The starting design is a 124-residue nanobody set against a PemK/MazF family toxin from a type II toxin-antitoxin system of Leclercia adecarboxylata.

Target: MTQKTTNSSSTPAKHKQYPLPALGSIVLAAFPEDPSPVPGDKPVLPKDRPALVLKVDKIGGNVTVAYGTSQKVDPGNIYPTEFVVSPTDIDFEYTGLLKKTKFDVGHIVTLPYTSEFFTVPRKRQGKPIPTTPRIGILSLSYLSDIQKANGNAAKK

Starting nanobody: QVQLQESGGGLVQPGGSLRLSCAASGRTSYSDTDGWFRQAPGKGREFVASISLLLGTTDYTDSVKGRFTISRDNAKNTMYLQMNNLKPEDTATYYCARSDSSSGLRRSEDYQHWGQGTQVTVSS

Predicted structure:
Amino acid sequence: MTQKTTNSSSTPAKHKQYPLPALGSIVLAAFPEDPSPVPGDKPVLPKDRPALVLKVDKIGGNVTVAYGTSQKVDPGNIYPTEFVVSPTDIDFEYTGLLKKTKFDVGHIVTLPYTSEFFTVPRKRQGKPIPTTPRIGILSLSYLSDIQKANGNAAKK
Amino acid sequence: QVQLQESGGGLVQPGGSLRLSCAASGRTSYSDTDGWFRQAPGKGREFVASISLLLGTTDYTDSVKGRFTISRDNAKNTMYLQMNNLKPEDTATYYCARSDSSSGLRRSEDYQHWGQGTQVTVSS
């Protein structure tokens, strides 16, 4: 918000609030800019990443998420607080993921479920226009993996 | 549509152990929380323990901490309460319950689905 005129909305909405997702949803999150770029380096541009919804605060409109990455997903690179979702898994198609992805339940963040931090995916040919950041959901087959990773995170 | 059935209750001497089971059928969601409550004659239902489905986070009332352990077998959709070092004051009807809220609270009003109860009696 940069300007206040007497005939504008009294509470200019800077960011759209999305309807809160179900737990276990995979949503498209925007990474924030690097808050402390090294002088002389280019700022790190935000990029979208899948994120797993672990908690929802209905009153505050917030979600707690674990970010996903397709980097360093080989078995020797998986921390005890992480678990892997693989294209070979029987329910992979429901995740909305495109490749092998790991989620780190030990590195979670709570964010307002708004357009500042989450991105609506691009329209795909022959599909309805997406209106929320949700790209898919993990099936209950991952429940033990999630719980094991969370148990290891609680030991930190 | 969720149905819950307790088993494993019985008569045990002080210091003894029992393991309660709660078999669930019907729809299961990541937002569910499973819990155990107990009710002694003439008293209201008292929270004992809970376990969230997604994260497996546990909570216990103070009087059972260190003696009772809640756990879940996800493949069998079955929740357990391992009760060790039982005391006469643990005598009650034990109920399993499920909340369709991920913020499952300690109040019985927070739970929408209930089993029929299993009796636990601790006496010599």

Numbering runs sequentially along each chain, not by an antibody scheme. Every structure and binding change described here is a computational prediction rather than an observation.

The nanobody sits mainly on its first two binding loops. In CDR1, Tyr30 lies against target Leu23, Gly24, Leu138, Ser139, Leu140, Leu143 and Ile146, and hydrogen bonds to the backbone of Leu138 and Ser139. Beside it, binder Thr28 touches target Leu140, and binder Ser31 touches target Leu23.

In CDR2, Leu53 rests on target Leu143, with a backbone hydrogen bond to target Gln147. Binder Leu54 meets the target's Leu23, Leu54 and Ile146, while binder Leu55 contacts target Asn150 and bonds to it through its backbone. Framework Asn74 touches target Leu143 and hydrogen bonds to target Ser144 and Gln147.

Every swap below is in the binder. Each mutant is built on and compared with the reference, the best design so far.

## Mutant 1: positions 54 and 55

Leucine 54 to tryptophan with leucine 55 to glycine: predicted binding deteriorates sharply versus the reference. No reliable pose emerges, so the new contacts are unknown. Tryptophan may be too bulky for the space among target Leu23, Leu54 and Ile146, while glycine removes the side chain beside target Asn150.

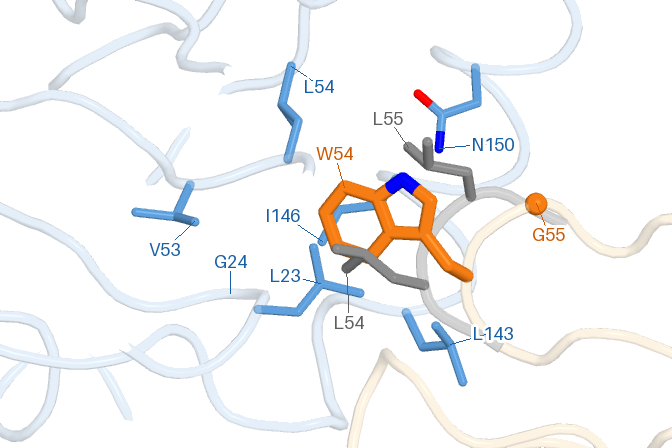
Leucine 54 to tryptophan and leucine 55 to glycine near target Leu23, Leu54, Ile146 and Asn150, with old side chains gray, new ones orange and target residues blue. The close-ups each come from a single predicted structure, whose polar contacts are dashed; only those that persist from model to model count as bonds in the text.

## Mutant 2: positions 30, 53 and 55

In this binder, tyrosine 30 to phenylalanine, leucine 53 to histidine and leucine 55 to asparagine are predicted to reduce binding greatly. The model cannot place the nanobody with confidence. Both leucines become polar, plausibly weakening their packing on target Leu143 and Asn150, but the swaps cannot be judged separately.

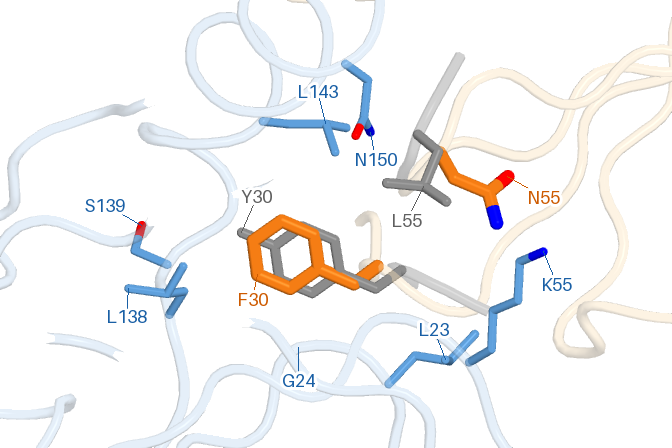
Tyrosine 30 to phenylalanine and leucine 55 to asparagine, with target Leu23, Leu138, Leu143 and Asn150.

## Mutant 3: positions 54 and 55

For leucine 54 to tyrosine with leucine 55 to arginine, the computed result is a large loss relative to the reference. Again the pose is uncertain. A ring and a long, charged chain may fit poorly where compact leucines lay against the target.

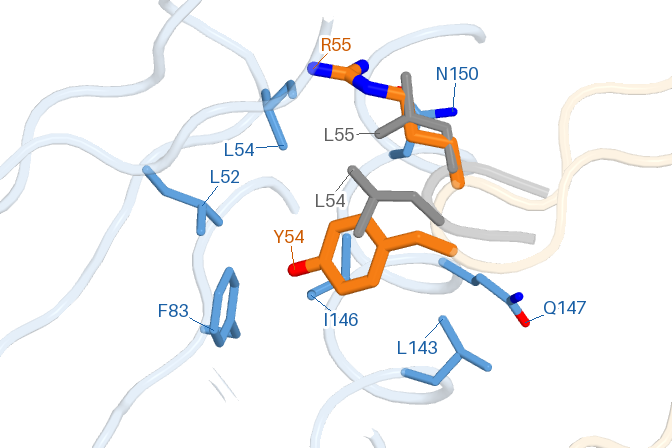
Leucine 54 to tyrosine and leucine 55 to arginine, laid onto the earlier design's pose near target Leu54, Ile146 and Asn150.

## Mutant 4: positions 31 and 57

Put simply, serine 31 to asparagine and threonine 57 to tyrosine should make the modelled binder stick less tightly. Asn31 keeps the contact with target Leu23. Tyr57 lies against target Asn150 and hydrogen bonds to it, where threonine only grazed it. These contacts do not explain the loss.

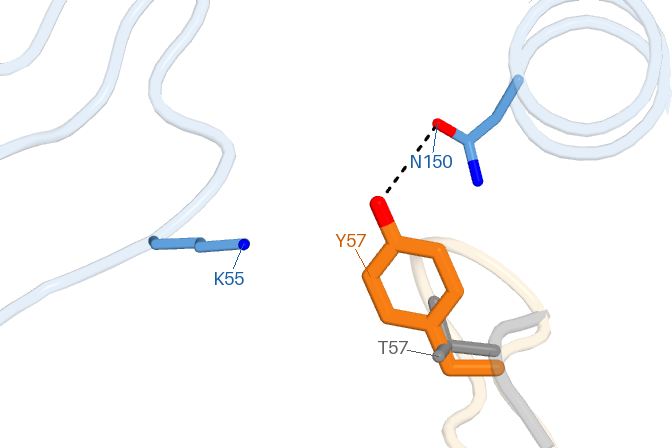
Threonine 57 to tyrosine, with target Lys55 and Asn150.

## Mutant 5: positions 28, 30 and 54

Threonine 28 to arginine, tyrosine 30 to arginine and leucine 54 to tyrosine: predicted binding deteriorates. Arg28 hardly reaches target Leu140. Arg30 touches target Ile137 and Leu140 and still bonds to the Leu138 backbone, but abandons most of the ring's packing. Tyr54 trades target Leu23 for Gly24 and Leu143. Charged chains probably cover this greasy patch poorly.

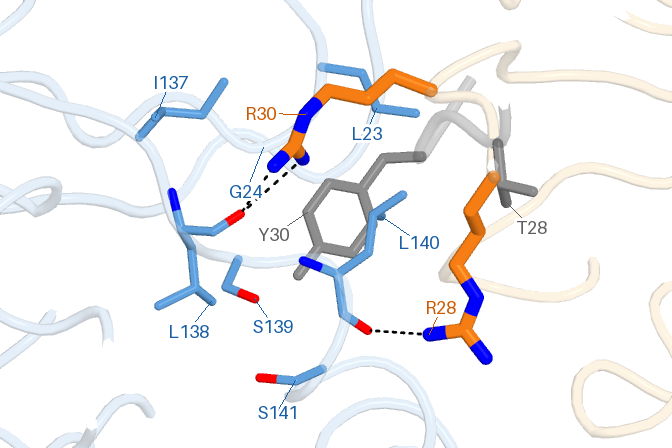
Threonine 28 and tyrosine 30 to arginine, with target Leu23, Ile137, Leu138 and Leu140.

## Mutant 6: positions 30 and 56

In this binder, tyrosine 30 to phenylalanine and glycine 56 to asparagine are predicted to boost binding. Phe30 gives up the hydrogen bonds and the contact with target Ile146 but keeps the remaining packing, suggesting that the hydroxyl is dispensable. Asn56 rests on and hydrogen bonds to target Gln147, which glycine only brushed. Both swaps carry forward in the new reference.

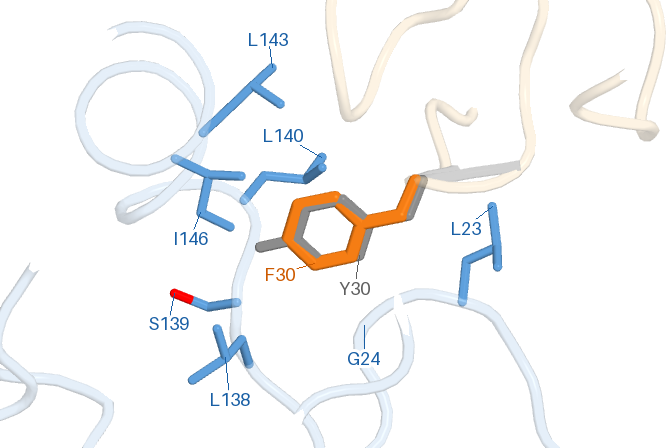
Tyrosine 30 to phenylalanine among target Leu23, Gly24, Leu138, Ser139, Leu140 and Leu143.

## Mutant 7: positions 31 and 56

For serine 31 to aspartate with asparagine 56 to glycine, the computed result is rough parity with the reference. Asp31 firms up what had become a faint contact with target Leu23. Gly56 loses the bond to target Gln147, and binder Leu53 slips off target Leu143. These changes may offset each other, or each may matter little.

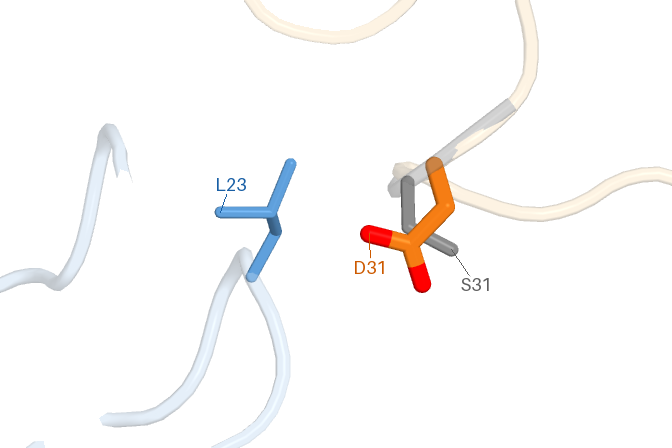
Serine 31 to aspartate beside target Leu23.

## Mutant 8: positions 30, 54 and 56

Phenylalanine 30 to leucine, leucine 54 to phenylalanine and asparagine 56 to isoleucine make the modelled binder stick far less tightly. Leu30 retains only target Leu138 and Leu140. Phe54 keeps the old contacts and adds target Gly24, while Ile56 touches target Gln147 without a hydrogen bond. Thinner packing at position 30 is a plausible contributor.

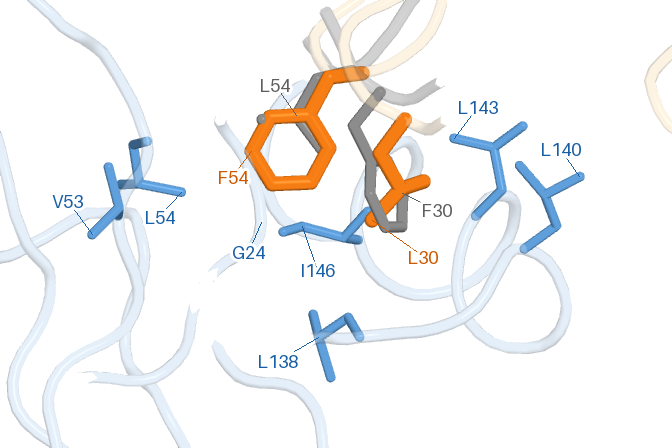
Phenylalanine 30 to leucine and leucine 54 to phenylalanine, with target Gly24, Leu54, Leu138, Leu140 and Ile146.

## Mutant 9: positions 28, 56 and 101

Threonine 28 to valine, asparagine 56 to glycine and serine 101 to aspartate: predicted binding holds about steady. Valine, similar in shape to threonine, keeps the contact with target Leu140. Position 101, in CDR3, finds no lasting partner with either residue. The bond to target Gln147 disappears again without a net penalty, hinting that Phe30 matters more than Asn56.

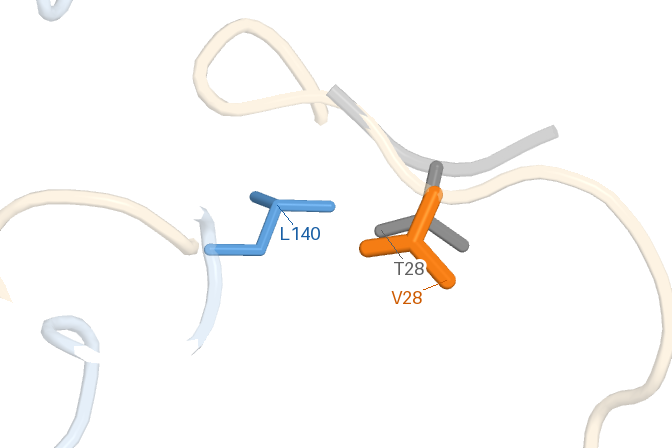
Threonine 28 to valine beside target Leu140.

## Mutant 10: positions 55 and 56

In this binder, leucine 55 to isoleucine and asparagine 56 to proline are predicted to reduce binding greatly. Ile55 touches target Leu54 and Asn150 but loses the backbone bond to Asn150. Pro56 meets target Gln147 without bonding, and binder Asn74 loses its bond to target Ser144. Both new residues restrict backbone shape and may distort the loop.

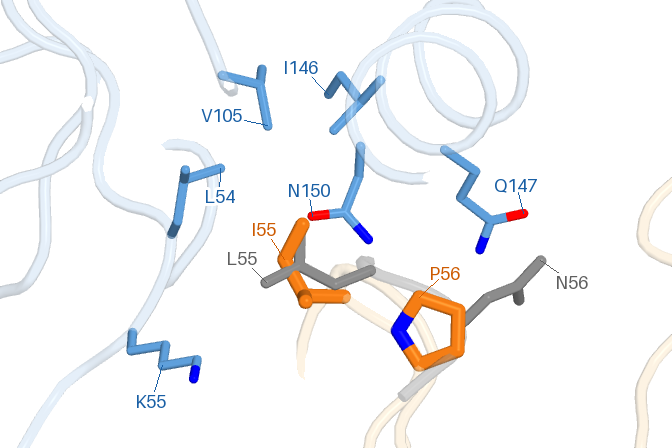
Leucine 55 to isoleucine and asparagine 56 to proline, with target Leu54, Gln147 and Asn150.

## Mutant 11: positions 29, 30 and 54

For serine 29 to tryptophan, phenylalanine 30 to leucine and leucine 54 to tyrosine, the computed result is a large loss. The pose shifts. Where serine skimmed target Leu140, Trp29 reaches target Tyr94, Ile137, Leu138 and Ser139, and binder Arg27 gains a salt bridge to target Asp91. Leu30 leaves target Leu23 but bonds to Leu138, backbone to backbone, while Tyr54 bonds to target Asn150.

Meanwhile, binder Leu53 and Leu55 lose their backbone bonds to target Gln147 and Asn150. The new contacts apparently cannot repay this unseating of CDR2.

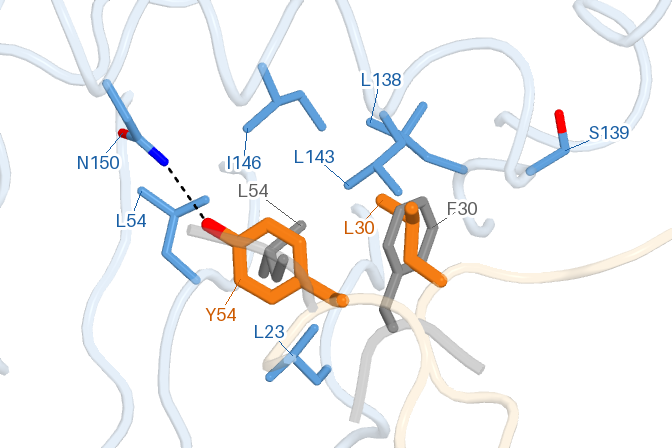
Phenylalanine 30 to leucine and leucine 54 to tyrosine, with target Leu23, Leu138, Leu143 and Asn150.

## Mutant 12: positions 30 and 54

Phenylalanine 30 to tryptophan and leucine 54 to tyrosine make the modelled binder stick far less tightly. No trustworthy pose is found. In the reference both positions touch target Leu23, so enlarging them together may crowd the same patch.

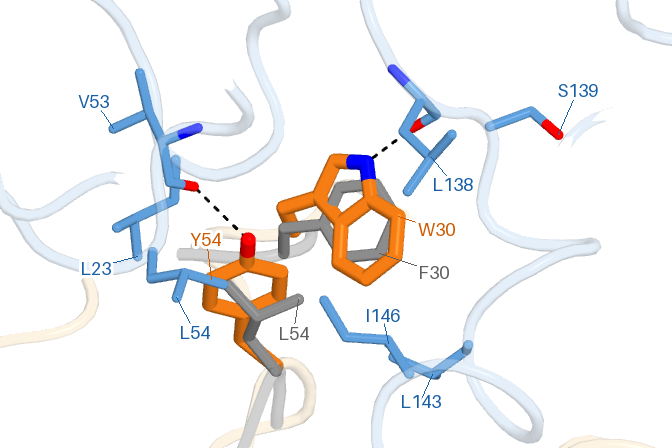
Phenylalanine 30 to tryptophan and leucine 54 to tyrosine, with target Leu23, Leu54, Leu143 and Ile146.

## Mutant 13: positions 28 and 30

Threonine 28 to leucine with phenylalanine 30 to leucine: predicted binding deteriorates. Leu28 still meets target Leu140, but Leu30 loses target Leu23 and Gly24, and binder Asn56 and Asn74 also shed contacts. Binder Ser103 reaches target Leu23 and binder Asp110 pairs with target Lys58, seemingly without compensating. Hydrophobicity alone appears insufficient at position 30.

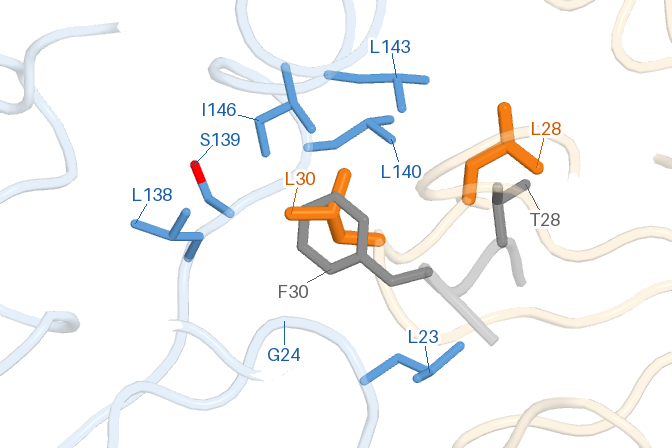
Threonine 28 and phenylalanine 30 to leucine, with target Leu23, Gly24, Leu140 and Leu143.

## Mutant 14: positions 31, 53 and 102

In this binder, serine 31 to asparagine, leucine 53 to threonine and serine 102 to tyrosine are predicted to reduce binding. Asn31 gains a bond to the target's Leu23 backbone. Tyr102 settles against target Leu23 and Val56, bonding to the latter's backbone. Thr53 keeps leucine's contacts, though it offers target Leu143 less nonpolar surface. The contacts give no clear reason for the loss.

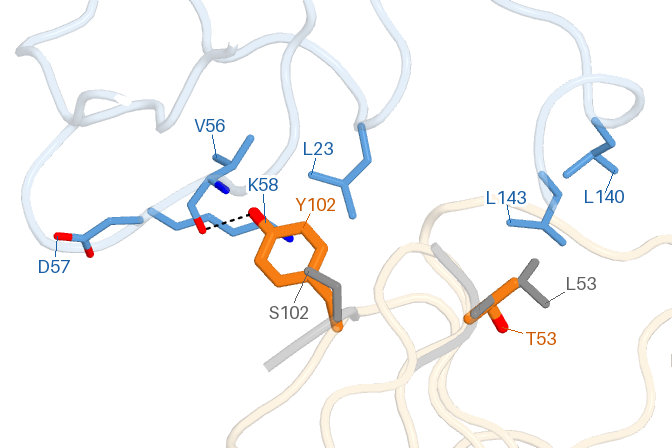
Leucine 53 to threonine and serine 102 to tyrosine, with target Leu23, Val56 and Leu143.

## Mutant 15: positions 28, 31 and 56

For threonine 28 to valine, serine 31 to glutamate and asparagine 56 to leucine, the computed result is a gain over the reference. Val28 presents a wholly nonpolar side chain to target Leu140. Glu31 lies along target Leu23, which serine scarcely touched, and hydrogen bonds to its backbone. Leu56 rests on target Gln147 without asparagine's bond. Better coverage around the central patch may explain the gain, though no single swap is isolated. All three enter the new reference.

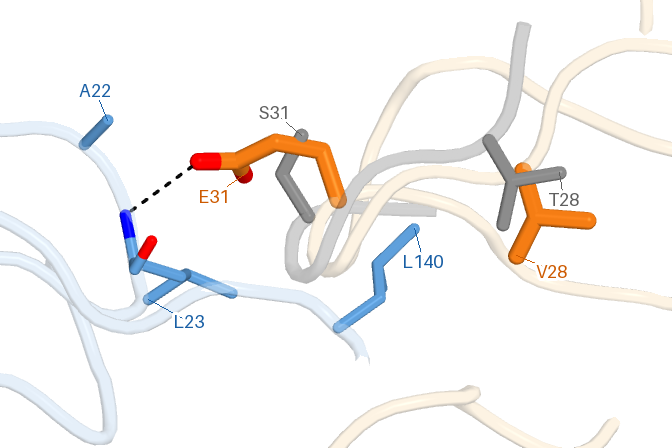
Threonine 28 to valine and serine 31 to glutamate, with target Ala22, Leu23 and Leu140.

## Mutant 16: positions 30, 31 and 56

Phenylalanine 30 to leucine, glutamate 31 to glutamine and leucine 56 to glycine make the modelled binder stick less tightly. Gln31 preserves the bond to target Leu23 and adds Ala22. However, Leu30 loses target Leu23, Gly24 and Ser139, Gly56 hardly meets target Gln147, and binder Leu53 leaves target Leu143. Binder Leu55 exchanges target Lys55 for Ile146. Reduced packing is the likeliest explanation.

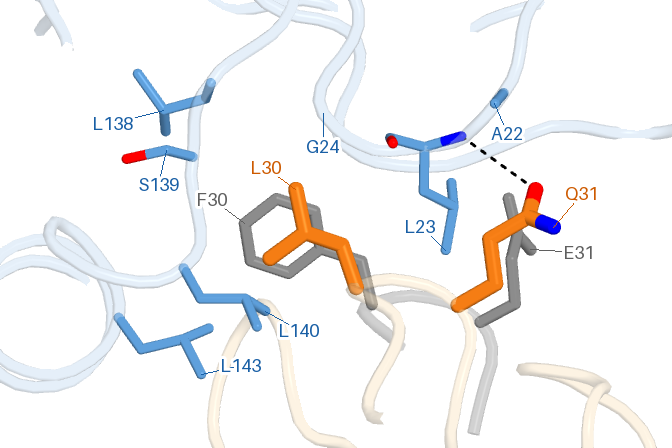
Phenylalanine 30 to leucine and glutamate 31 to glutamine, with target Ala22, Leu23, Leu138 and Leu140.

## Mutant 17: positions 57, 101 and 102

Threonine 57 to aspartate, serine 101 to aspartate and serine 102 to alanine: predicted binding holds about steady. Previously these positions made little or no contact. Now Asp57 forms a salt bridge with target Lys55, Asp101 grazes target Lys58 and Ala102 rests on target Leu23. Charge pairs at an interface's edge often add little, because water already solvates both partners well.

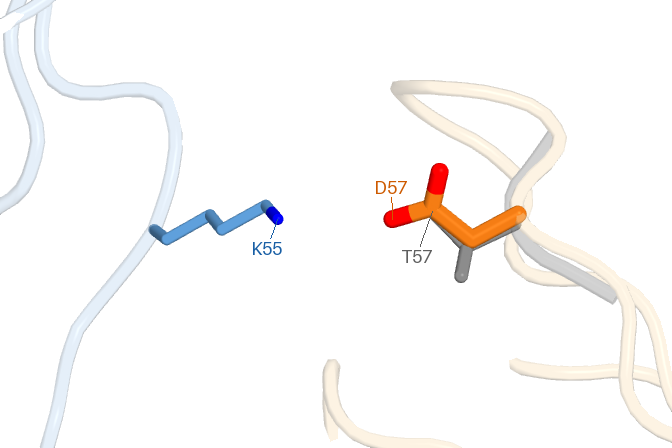
Threonine 57 to aspartate beside target Lys55.

## Mutant 18: positions 52 and 101

In this binder, serine 52 to threonine and serine 101 to aspartate leave predicted binding essentially unaltered. Neither residue at position 52 holds a contact with the target. Asp101 gains a salt bridge to target Lys58, perhaps again too exposed to help. The reference stays.

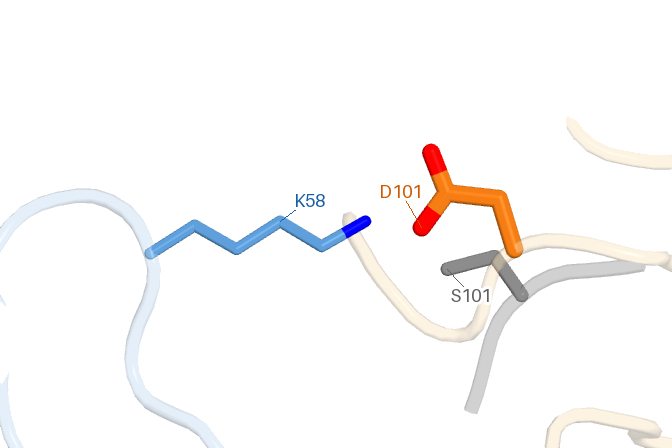
Serine 101 to aspartate beside target Lys58.

## The overall best design

Mutant 15 is the best design, with a confidently modelled interface and far better predicted binding than the start. It differs from the start by Val28, Phe30, Glu31 and Leu56.

Final sequence: QVQLQESGGGLVQPGGSLRLSCAASGRVSFEDTDGWFRQAPGKGREFVASISLLLLTTDYTDSVKGRFTISRDNAKNTMYLQMNNLKPEDTATYYCARSDSSSGLRRSEDYQHWGQGTQVTVSS

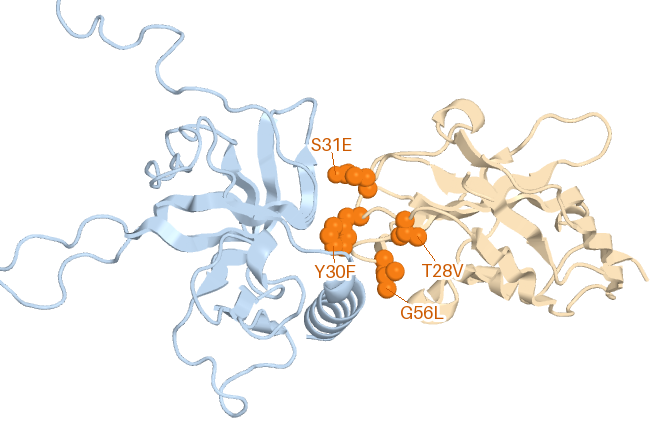
The whole final complex, with the target pale blue, the binder pale orange and side chains that differ from the start as orange spheres.

## What this target wants

The predictions favor close, nonpolar coverage of target Leu23, Leu140, Leu143 and Ile146, with hydrogen bonds around the edge. Binder position 30 does best with phenylalanine, whose flat ring spans that patch; every mutant carrying leucine, arginine or tryptophan there loses ground.

They also favor keeping binder Leu53, Leu54 and Leu55, including the backbone bonds from 53 and 55 to target Gln147 and Asn150. Every mutant altering these leucines fares worse, although always alongside other swaps. Framework Asn74, never swapped, bonds to target Ser144 and Gln147.

Around this core, the favored combination is a small nonpolar valine at 28, glutamate at 31 reaching the target's Leu23 backbone, and leucine at 56 against target Gln147. The predictions argue against aromatic rings at 54 and against swaps that stiffen or unseat CDR2. Added salt bridges to target Lys55 and Lys58 bring no clear predicted benefit.